# Editing a nanobody against an OmpR family regulator

The target was a DNA-binding response regulator of the OmpR family, from Paracoccaceae.

Target sequence: MWGSRSISPRSRRGSGLMCAGATAAGATEVGLGALRVDLAGRRVYGPGGEVRLTAREWAVLALLVAARGRVQSRAMLEDALYSFDEEIAGNAVEVYVSRLRGKLGADVIETRRGLGYLVR

Starting nanobody, numbered sequentially along the chain: QVQLVESGGGLVQPGGSLRLSCAASRSISSFVEYGWYRQAPGKERESVASHIYDVIINYADSVKGRFTISRDNAKNTVYLQMNSLKPEDTAVYYCTTRLPGRRSGSWGQGTQVTVSS

Backbone model:
Amino acid sequence: MWGSRSISPRSRRGSGLMCAGATAAGATEVGLGALRVDLAGRRVYGPGGEVRLTAREWAVLALLVAARGRVQSRAMLEDALYSFDEEIAGNAVEVYVSRLRGKLGADVIETRRGLGYLVR
Amino acid sequence: QVQLVESGGGLVQPGGSLRLSCAASRSISSFVEYGWYRQAPGKERESVASHIYDVIINYADSVKGRFTISRDNAKNTVYLQMNSLKPEDTAVYYCTTRLPGRRSGSWGQGTQVTVSS
């Protein structure tokens, strides 16, 4: 459960940045292909509306989006996941990246072999 | 080792406010995570608020809209502003931090918050 102001998702219109709800679109929304990521509201919208993410899925996505264009190492992403559990599986980052690809699209997150992950 | 010292706890009436402080022995800008947990008598310790890489902010549902986590890097201090306090907020509050590559963090000794008439 996220700890800042709760924002109910609302419909979004067409192409471009759209924010329905408590905040206007703008500097807090990031476009990723057909997706719109609302960092302040901790929401993700695809072509069919809001895509619900778990807290751990959101954590991985948010870190990649905040560093957009720069590779984030597996170790950095793993560090963020330790905040949710004292014990995590050795492949937890790979699991959450796979889940995000399933929910958001196969091409949203790029693997840079030997280096980590990024979003464009 | 990071040493953490909490302060600002005390007795307050329902509806009141308190600001907890957590002074760290090293720069808080180097932390992966900083946050607050609490433990009420007879209950398990629970996360209240946390900040991860200054990107991810989490609050417990029971405190959303009432509590705000923040920091002051120049003073190496993390804060918890607690407004509209309720008797169920009564607990020992602990500051936590975690360094890169660590599975667990450092904890302070805790500060008592009591909300009672």

All structures and outcomes here were predicted by a model, not measured in experiments.

## Step 1: I57P

Ile57, in the binder's CDR2, only grazed the target's Trp2 and Arg42. Replacing it with proline had a clearly positive predicted effect, and this became the parent sequence. The binder shifted and Pro57 formed a backbone hydrogen bond to Arg42, while its Tyr53 stopped packing against the target's Asp79. Proline restricts the backbone and may have held the loop in a suitable shape.

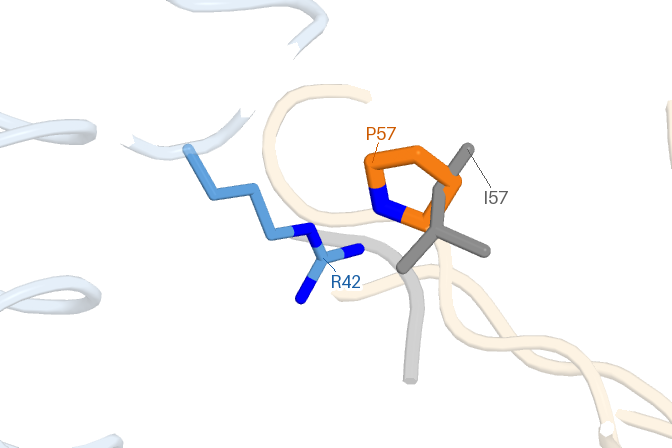
I57P beside the target's Arg42, with the old side chain gray, the new one orange and target residues blue. Only one of the repeated predictions is pictured each time, with dashes for its possible hydrogen bonds; only those that persist from model to model count as bonds in the text.

## Step 2: Y53W and R103Y

The binder's Tyr53 (CDR2) rested on the target's Leu63, Met76 and Ala80, while its Arg103 (CDR3) engaged Tyr82 and formed a salt bridge with Glu87. The predicted effect of the two edits was strongly negative. No reliable binding arrangement emerged, perhaps because tryptophan was too bulky or the positive charge was missed.

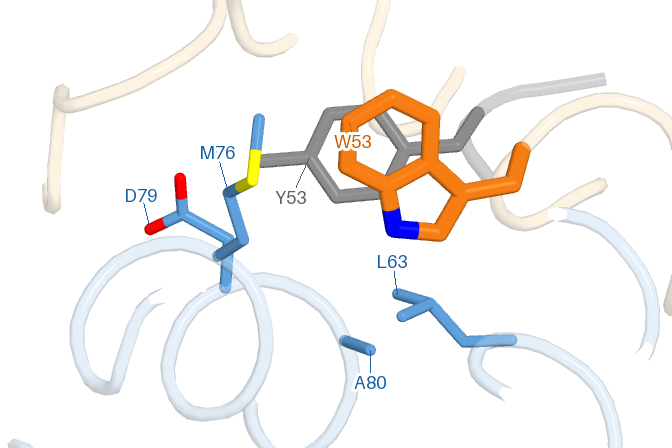
Y53W with the target's Leu63, Met76, Asp79 and Ala80.

## Step 3: Y53W and R103G

Here tryptophan at the binder's position 53, facing the same hydrophobic patch, came with removal of the side chain that reached the target's Tyr82 and Glu87. The predicted effect was sharply negative, and the binder could not be placed reliably. Both this step and the previous one added tryptophan and removed arginine, so the causes could not be separated.

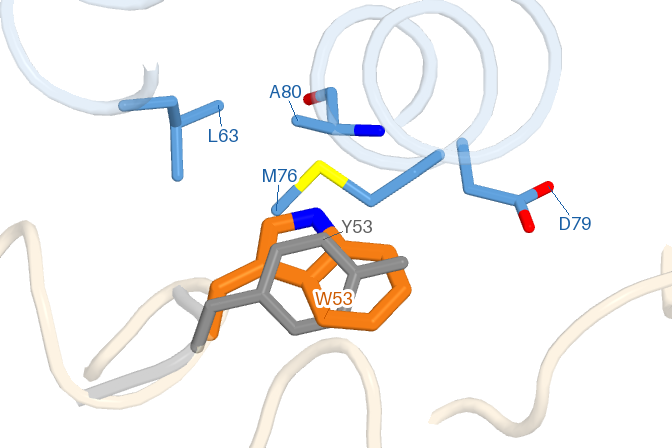
Y53W overlaid on the earlier pose, near the target's Leu63, Met76, Asp79 and Ala80.

## Step 4: N58D and L99E

The binder's Asn58 (CDR2) hydrogen-bonded to the target's Arg42, and its Leu99 (CDR3) had no lasting contact. Making both acidic had a clearly positive predicted effect, and both edits entered the parent sequence.

In a shifted pose, Asp58 lay against the target's Arg10, which also gained a salt bridge from the binder's Glu33 and a hydrogen bond from its Ser50. Glu99 found no steady partner, and Tyr53 left the target's Ala80. Added negative charge may have suited this arginine-rich region, though neither edit was tested alone.

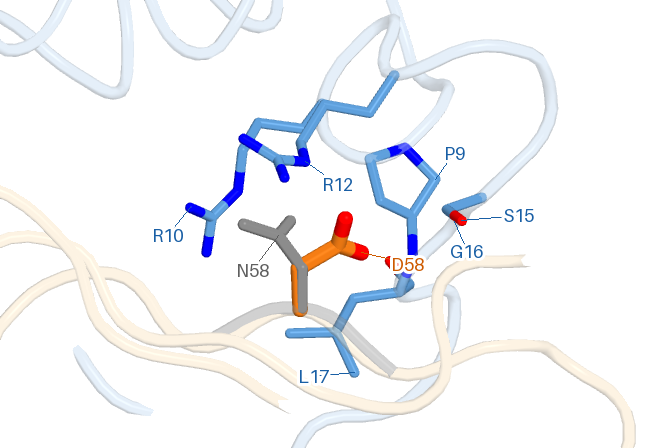
N58D near the target's Arg10 and Arg12, with the old binder overlaid on the new pose.

## Step 5: S104K

Ser104, in the binder's CDR3, had no consistent target contact. Lysine there had a strongly negative predicted effect, leaving no dependable model of the complex. The contacts did not explain why, but even a position without a partner proved sensitive.

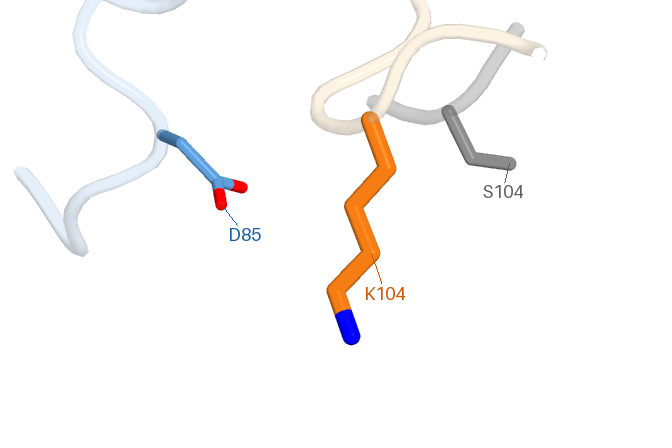
S104K near the target's Asp85.

## Step 6: E33W and R98M

The binder's Glu33 (CDR1) paired with the target's Arg10, and its Arg98 (CDR3) hydrogen-bonded to the backbone of Asp79. Both also bonded to the target's Ser83. With these edits the predicted effect was heavily negative, and the pose became uncertain. Two largely nonpolar side chains probably could not sustain that polar network.

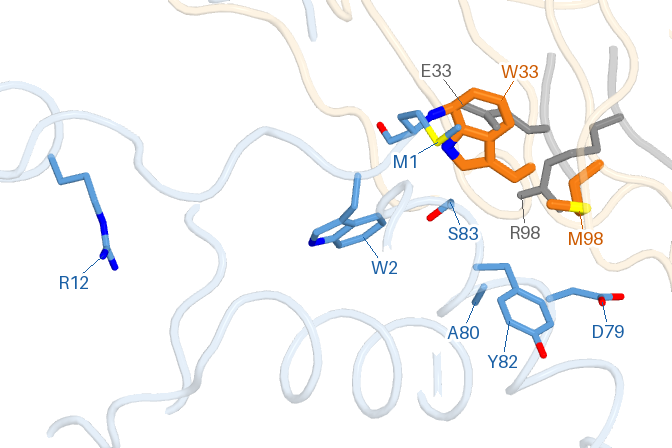
E33W and R98M near the target's Asp79, Tyr82 and Ser83.

## Step 7: V55L and R98Q

The binder's Val55 (CDR2) nestled against the target's Ala62, Leu63 and Ala66, while its Arg98 bonded to Asp79 and Ser83. The pair of edits gave a strongly negative predicted effect and no trustworthy pose. Leucine may have crowded the helix, or the shorter, neutral glutamine may have fallen short of arginine's partners.

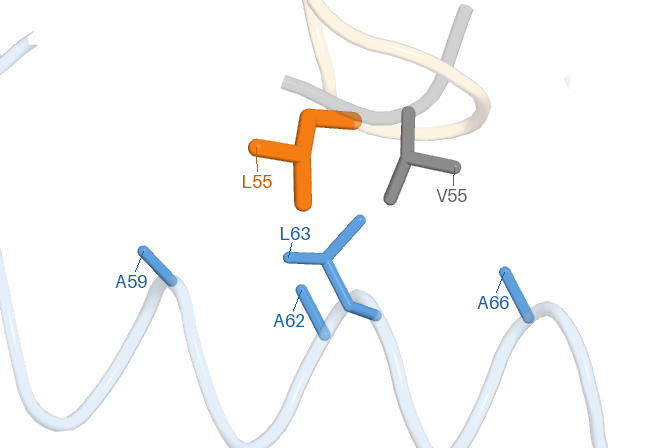
V55L overlaid on the earlier pose, beside the target's Ala59, Ala62, Leu63 and Ala66.

## Step 8: D58K and G101D

The binder's Asp58 touched the target's Arg10, and the backbone of its Gly101 (CDR3) hydrogen-bonded to Asp79. The predicted effect was very negative, with no settled placement. Each edit put a charge near a like charge on the target, so repulsion was a plausible cause.

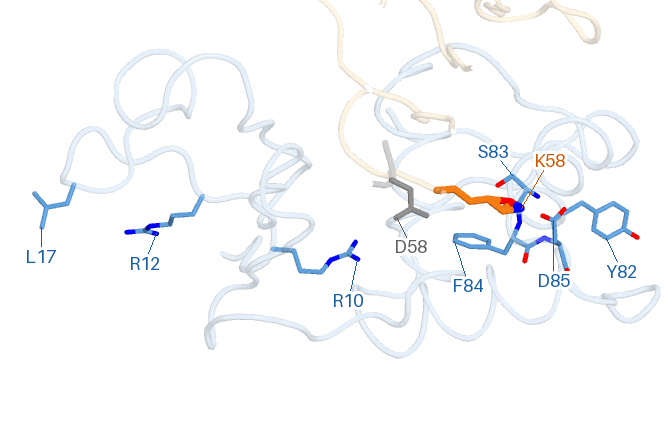
D58K near the target's Arg10, Arg12 and Phe84.

## Step 9: E33P and D58S

These edits replaced two binder acids at the target's Arg10: Glu33, which formed a salt bridge with it and also bonded to Ser83, and Asp58, which lay against it. A strongly negative predicted effect followed, and the complex was poorly defined. Losing both charges may have mattered, or proline may have distorted the binder's backbone.

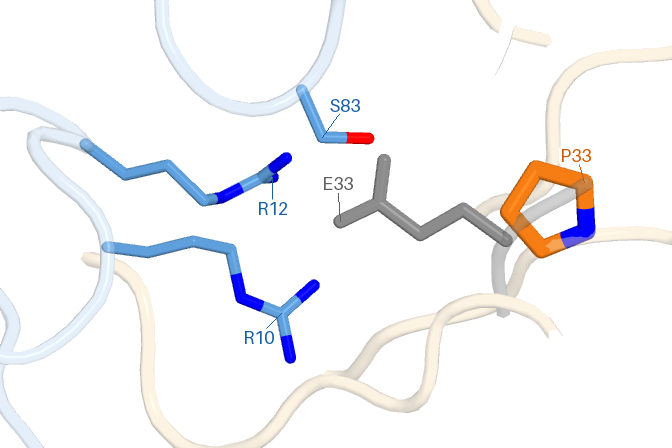
E33P overlaid on the earlier pose, with the target's Arg10, Arg12 and Ser83.

## Step 10: V32N and I56E

The binder's Val32 (CDR1) leaned on the target's Asp79, and its Ile56 (CDR2) covered Ala59 and Leu63. Making both polar had a sharply negative predicted effect and yielded no convincing pose. A charged glutamate would be costly to bury against that hydrophobic surface, although asparagine may also have contributed.

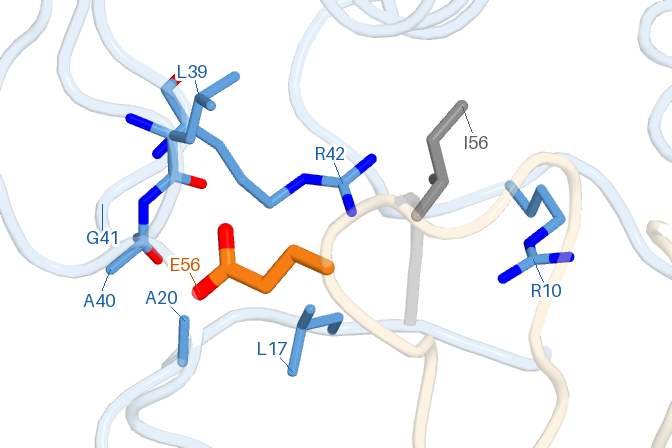
I56E overlaid on the earlier pose, near the target's Arg10, Leu17 and Arg42.

## Step 11: Y59I and G101R

The binder's Tyr59 (CDR2) had no steady partner, and its Gly101 met the target's Asp79 through the backbone alone. The predicted effect was clearly positive, and the parent sequence took both edits.

Arg101 kept the backbone bond, packed against the target's Ala75 and Asp79, and formed salt bridges with Glu78 and Asp79. As the pose shifted, the binder's Tyr53 bonded to the backbone of Met76, and its Tyr94 met Trp2. Ile59 made no lasting contact. Charge pairing was the likely benefit, although G101R was not tested alone.

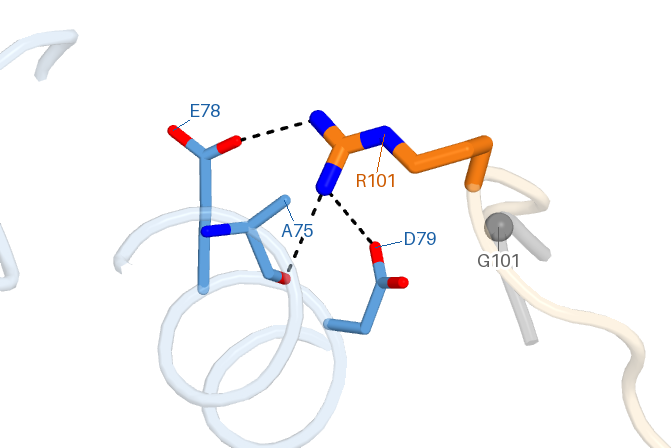
G101R with the target's Ala75, Glu78 and Asp79.

## Step 12: F31V and D58F

The binder's Phe31 (CDR1) lacked a regular contact, while its Asp58 rested on the target's Arg10. The predicted effect was about neutral, and the parent sequence was kept.

Val31 likewise found no partner. Phe58 lay against the target's Arg12 and Gly16, and the binder's Pro57 and Ile59 reached Cys19. Meanwhile its Glu33, Ile52 and Ile56 lost contacts with Arg10, including the salt bridge. New packing apparently offset these losses, so an acid at 58 was not essential.

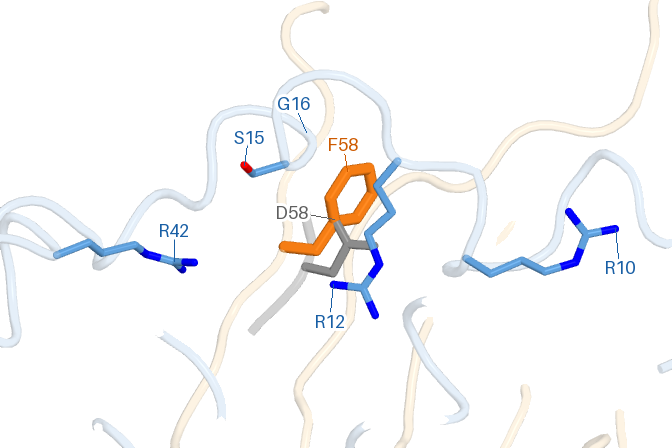
D58F near the target's Arg10, Arg12 and Gly16.

## Step 13: I56Y and G105H

The binder's Ile56 covered the target's Ala59 and Leu63 and made a backbone hydrogen bond to Arg10. Its Gly105 (CDR3) just brushed Ser4. Enlarging both had a strongly negative predicted effect.

Tyr56 bonded to the target's Arg42 and touched Trp58, Ala59 and Phe84, while His105 held no contact. The binder moved, losing links to Arg10 and the Met76 backbone. The larger ring may have gained its contacts by displacing its neighbors.

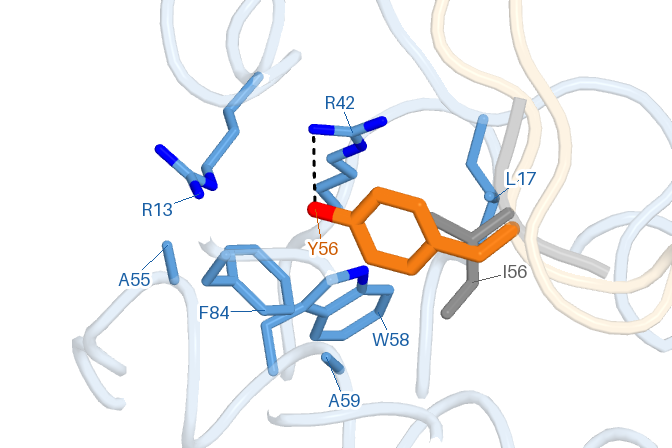
I56Y among the target's Arg42, Trp58, Ala59 and Phe84.

## Step 14: V32L and G105P

The binder's Val32 sat against the target's Asp79, and its Gly105 lightly touched Ser4. These edits were strongly negative in predicted effect, and no reliable complex emerged. Leucine may have been too long, or CDR3 may have needed glycine's flexibility.

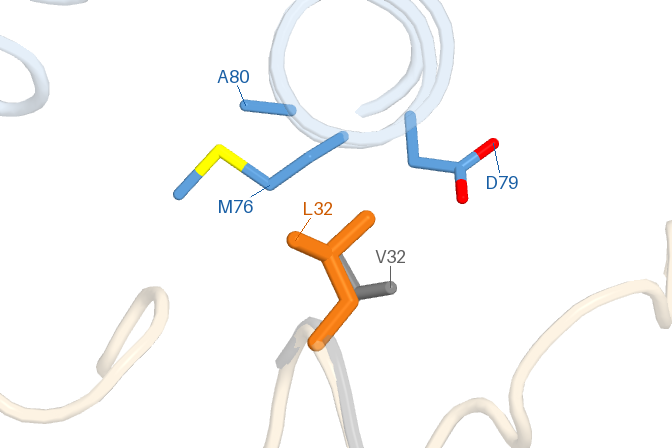
V32L overlaid on the earlier pose, beside the target's Met76, Asp79 and Ala80.

## Step 15: I52F and R103H

The binder's Ile52 (CDR2) fitted among the target's Arg10, Ala80, Ser83 and Phe84, and its Arg103 packed against and bonded to Tyr82. The predicted effect was heavily negative.

Phe52 instead met the target's Leu17, Leu63, Asp79 and Ala80, while His103 bonded to the Tyr82 backbone and touched Asp85 and Glu86. The binder's Tyr53 traded Leu63 and its Met76 bond for Asp79, and its Glu33 lost the Arg10 salt bridge. The bulkier Phe52 may have forced this shift.

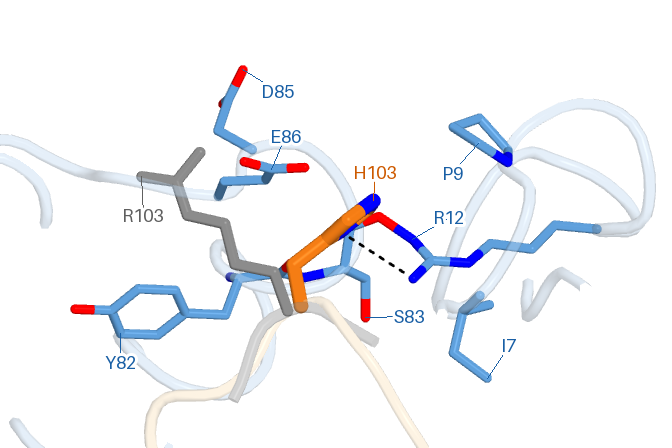
R103H near the target's Tyr82, Asp85 and Glu86, with the old binder overlaid on the new pose.

## Step 16: P100A and R101D

In the binder's CDR3, Pro100 skimmed the target's Asp79, and Arg101 paired with Glu78 and Asp79. The edits produced a very negative predicted effect and an unresolved pose. Aspartate probably turned attraction into repulsion, and losing proline may have loosened the loop.

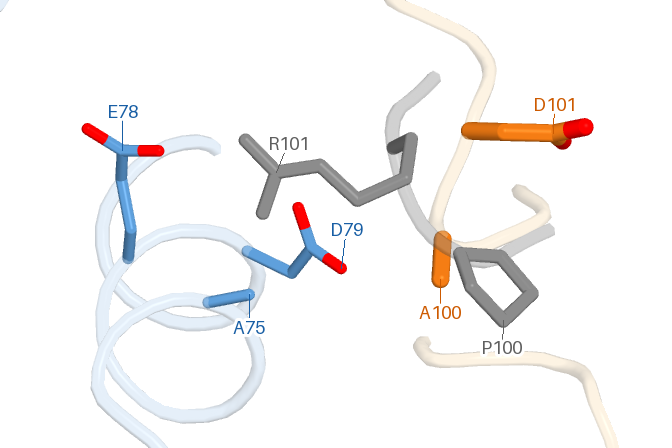
P100A and R101D overlaid on the earlier pose, near the target's Ala75, Glu78 and Asp79.

## Step 17: H51Q and P57W

In the binder's CDR2, His51 hardly touched the target's Arg10, while Pro57 packed against Arg42 and bonded to it through the backbone. The predicted effect was strongly negative.

Gln51 had no steady partner. Trp57 kept the bond and reached the target's Ala59 and Phe84, but the pose shifted, and the binder's Ile52, Ile56 and Asp58 all lost Arg10. Replacing the compact, rigid proline may have reshaped the loop.

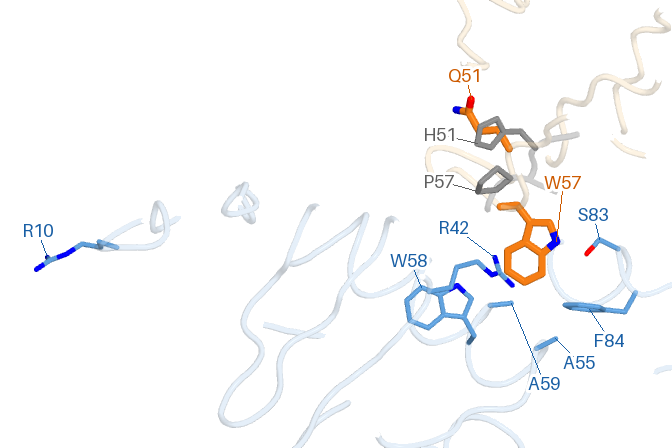
H51Q and P57W near the target's Arg10, Arg42, Ala59 and Phe84.

## Step 18: R101M and R103M

The binder's Arg101 formed salt bridges with the target's Glu78 and Asp79, and its Arg103 held Tyr82. Methionine at both positions had a sharply negative predicted effect, with no credible pose. It offers a long side chain without the charge or hydrogen-bond donors that this acidic region probably favored.

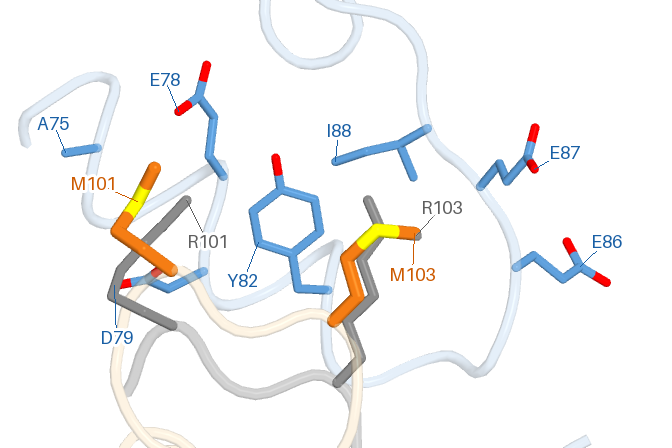
R101M and R103M near the target's Glu78, Asp79, Tyr82 and Glu87.

## The resulting design

The best design carried I57P, N58D, Y59I, L99E and G101R. Their combined predicted effect was strongly positive, and the interface was modelled with confidence.

Final sequence: QVQLVESGGGLVQPGGSLRLSCAASRSISSFVEYGWYRQAPGKERESVASHIYDVIPDIADSVKGRFTISRDNAKNTVYLQMNSLKPEDTAVYYCTTREPRRRSGSWGQGTQVTVSS

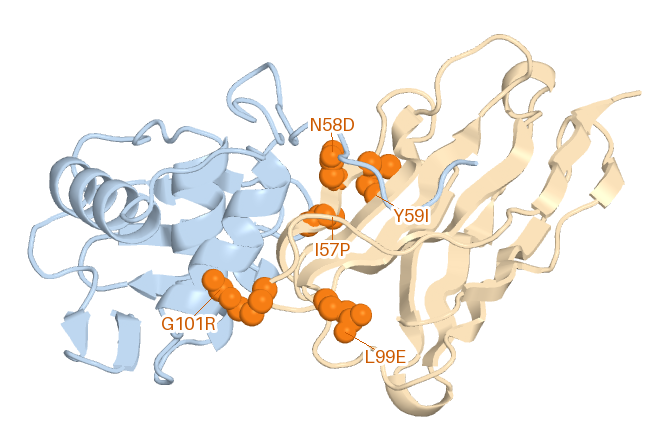
The final complex, with the target pale blue, the binder pale orange and the changed side chains as orange spheres.

## What this target wants from a binder

Most edits came in pairs, so preferences at single positions remain inferences. The predictions favored compact hydrophobic side chains at binder positions 52, 55 and 56, together with Tyr53, over the target surface formed by Ala59, Ala62, Leu63, Ala66, Met76 and Ala80. They also favored the binder's Pro57 beside the target's Arg42, and its Val32 against Asp79.

Around this core, they favored arginines at binder positions 98, 101 and 103, facing the target's Glu78, Asp79, Tyr82 and Ser83. The binder's Glu33, Ser50 and Asp58 suited the target's Arg10, although a variant with Phe58 did about as well. Framework residues Tyr37, Tyr94 and Trp107 added packing against the target's Ile7 and Trp2.

The predictions disfavored designs that enlarged or charged the hydrophobic core, removed those CDR3 arginines, placed like charges together, or introduced lysine at binder position 104.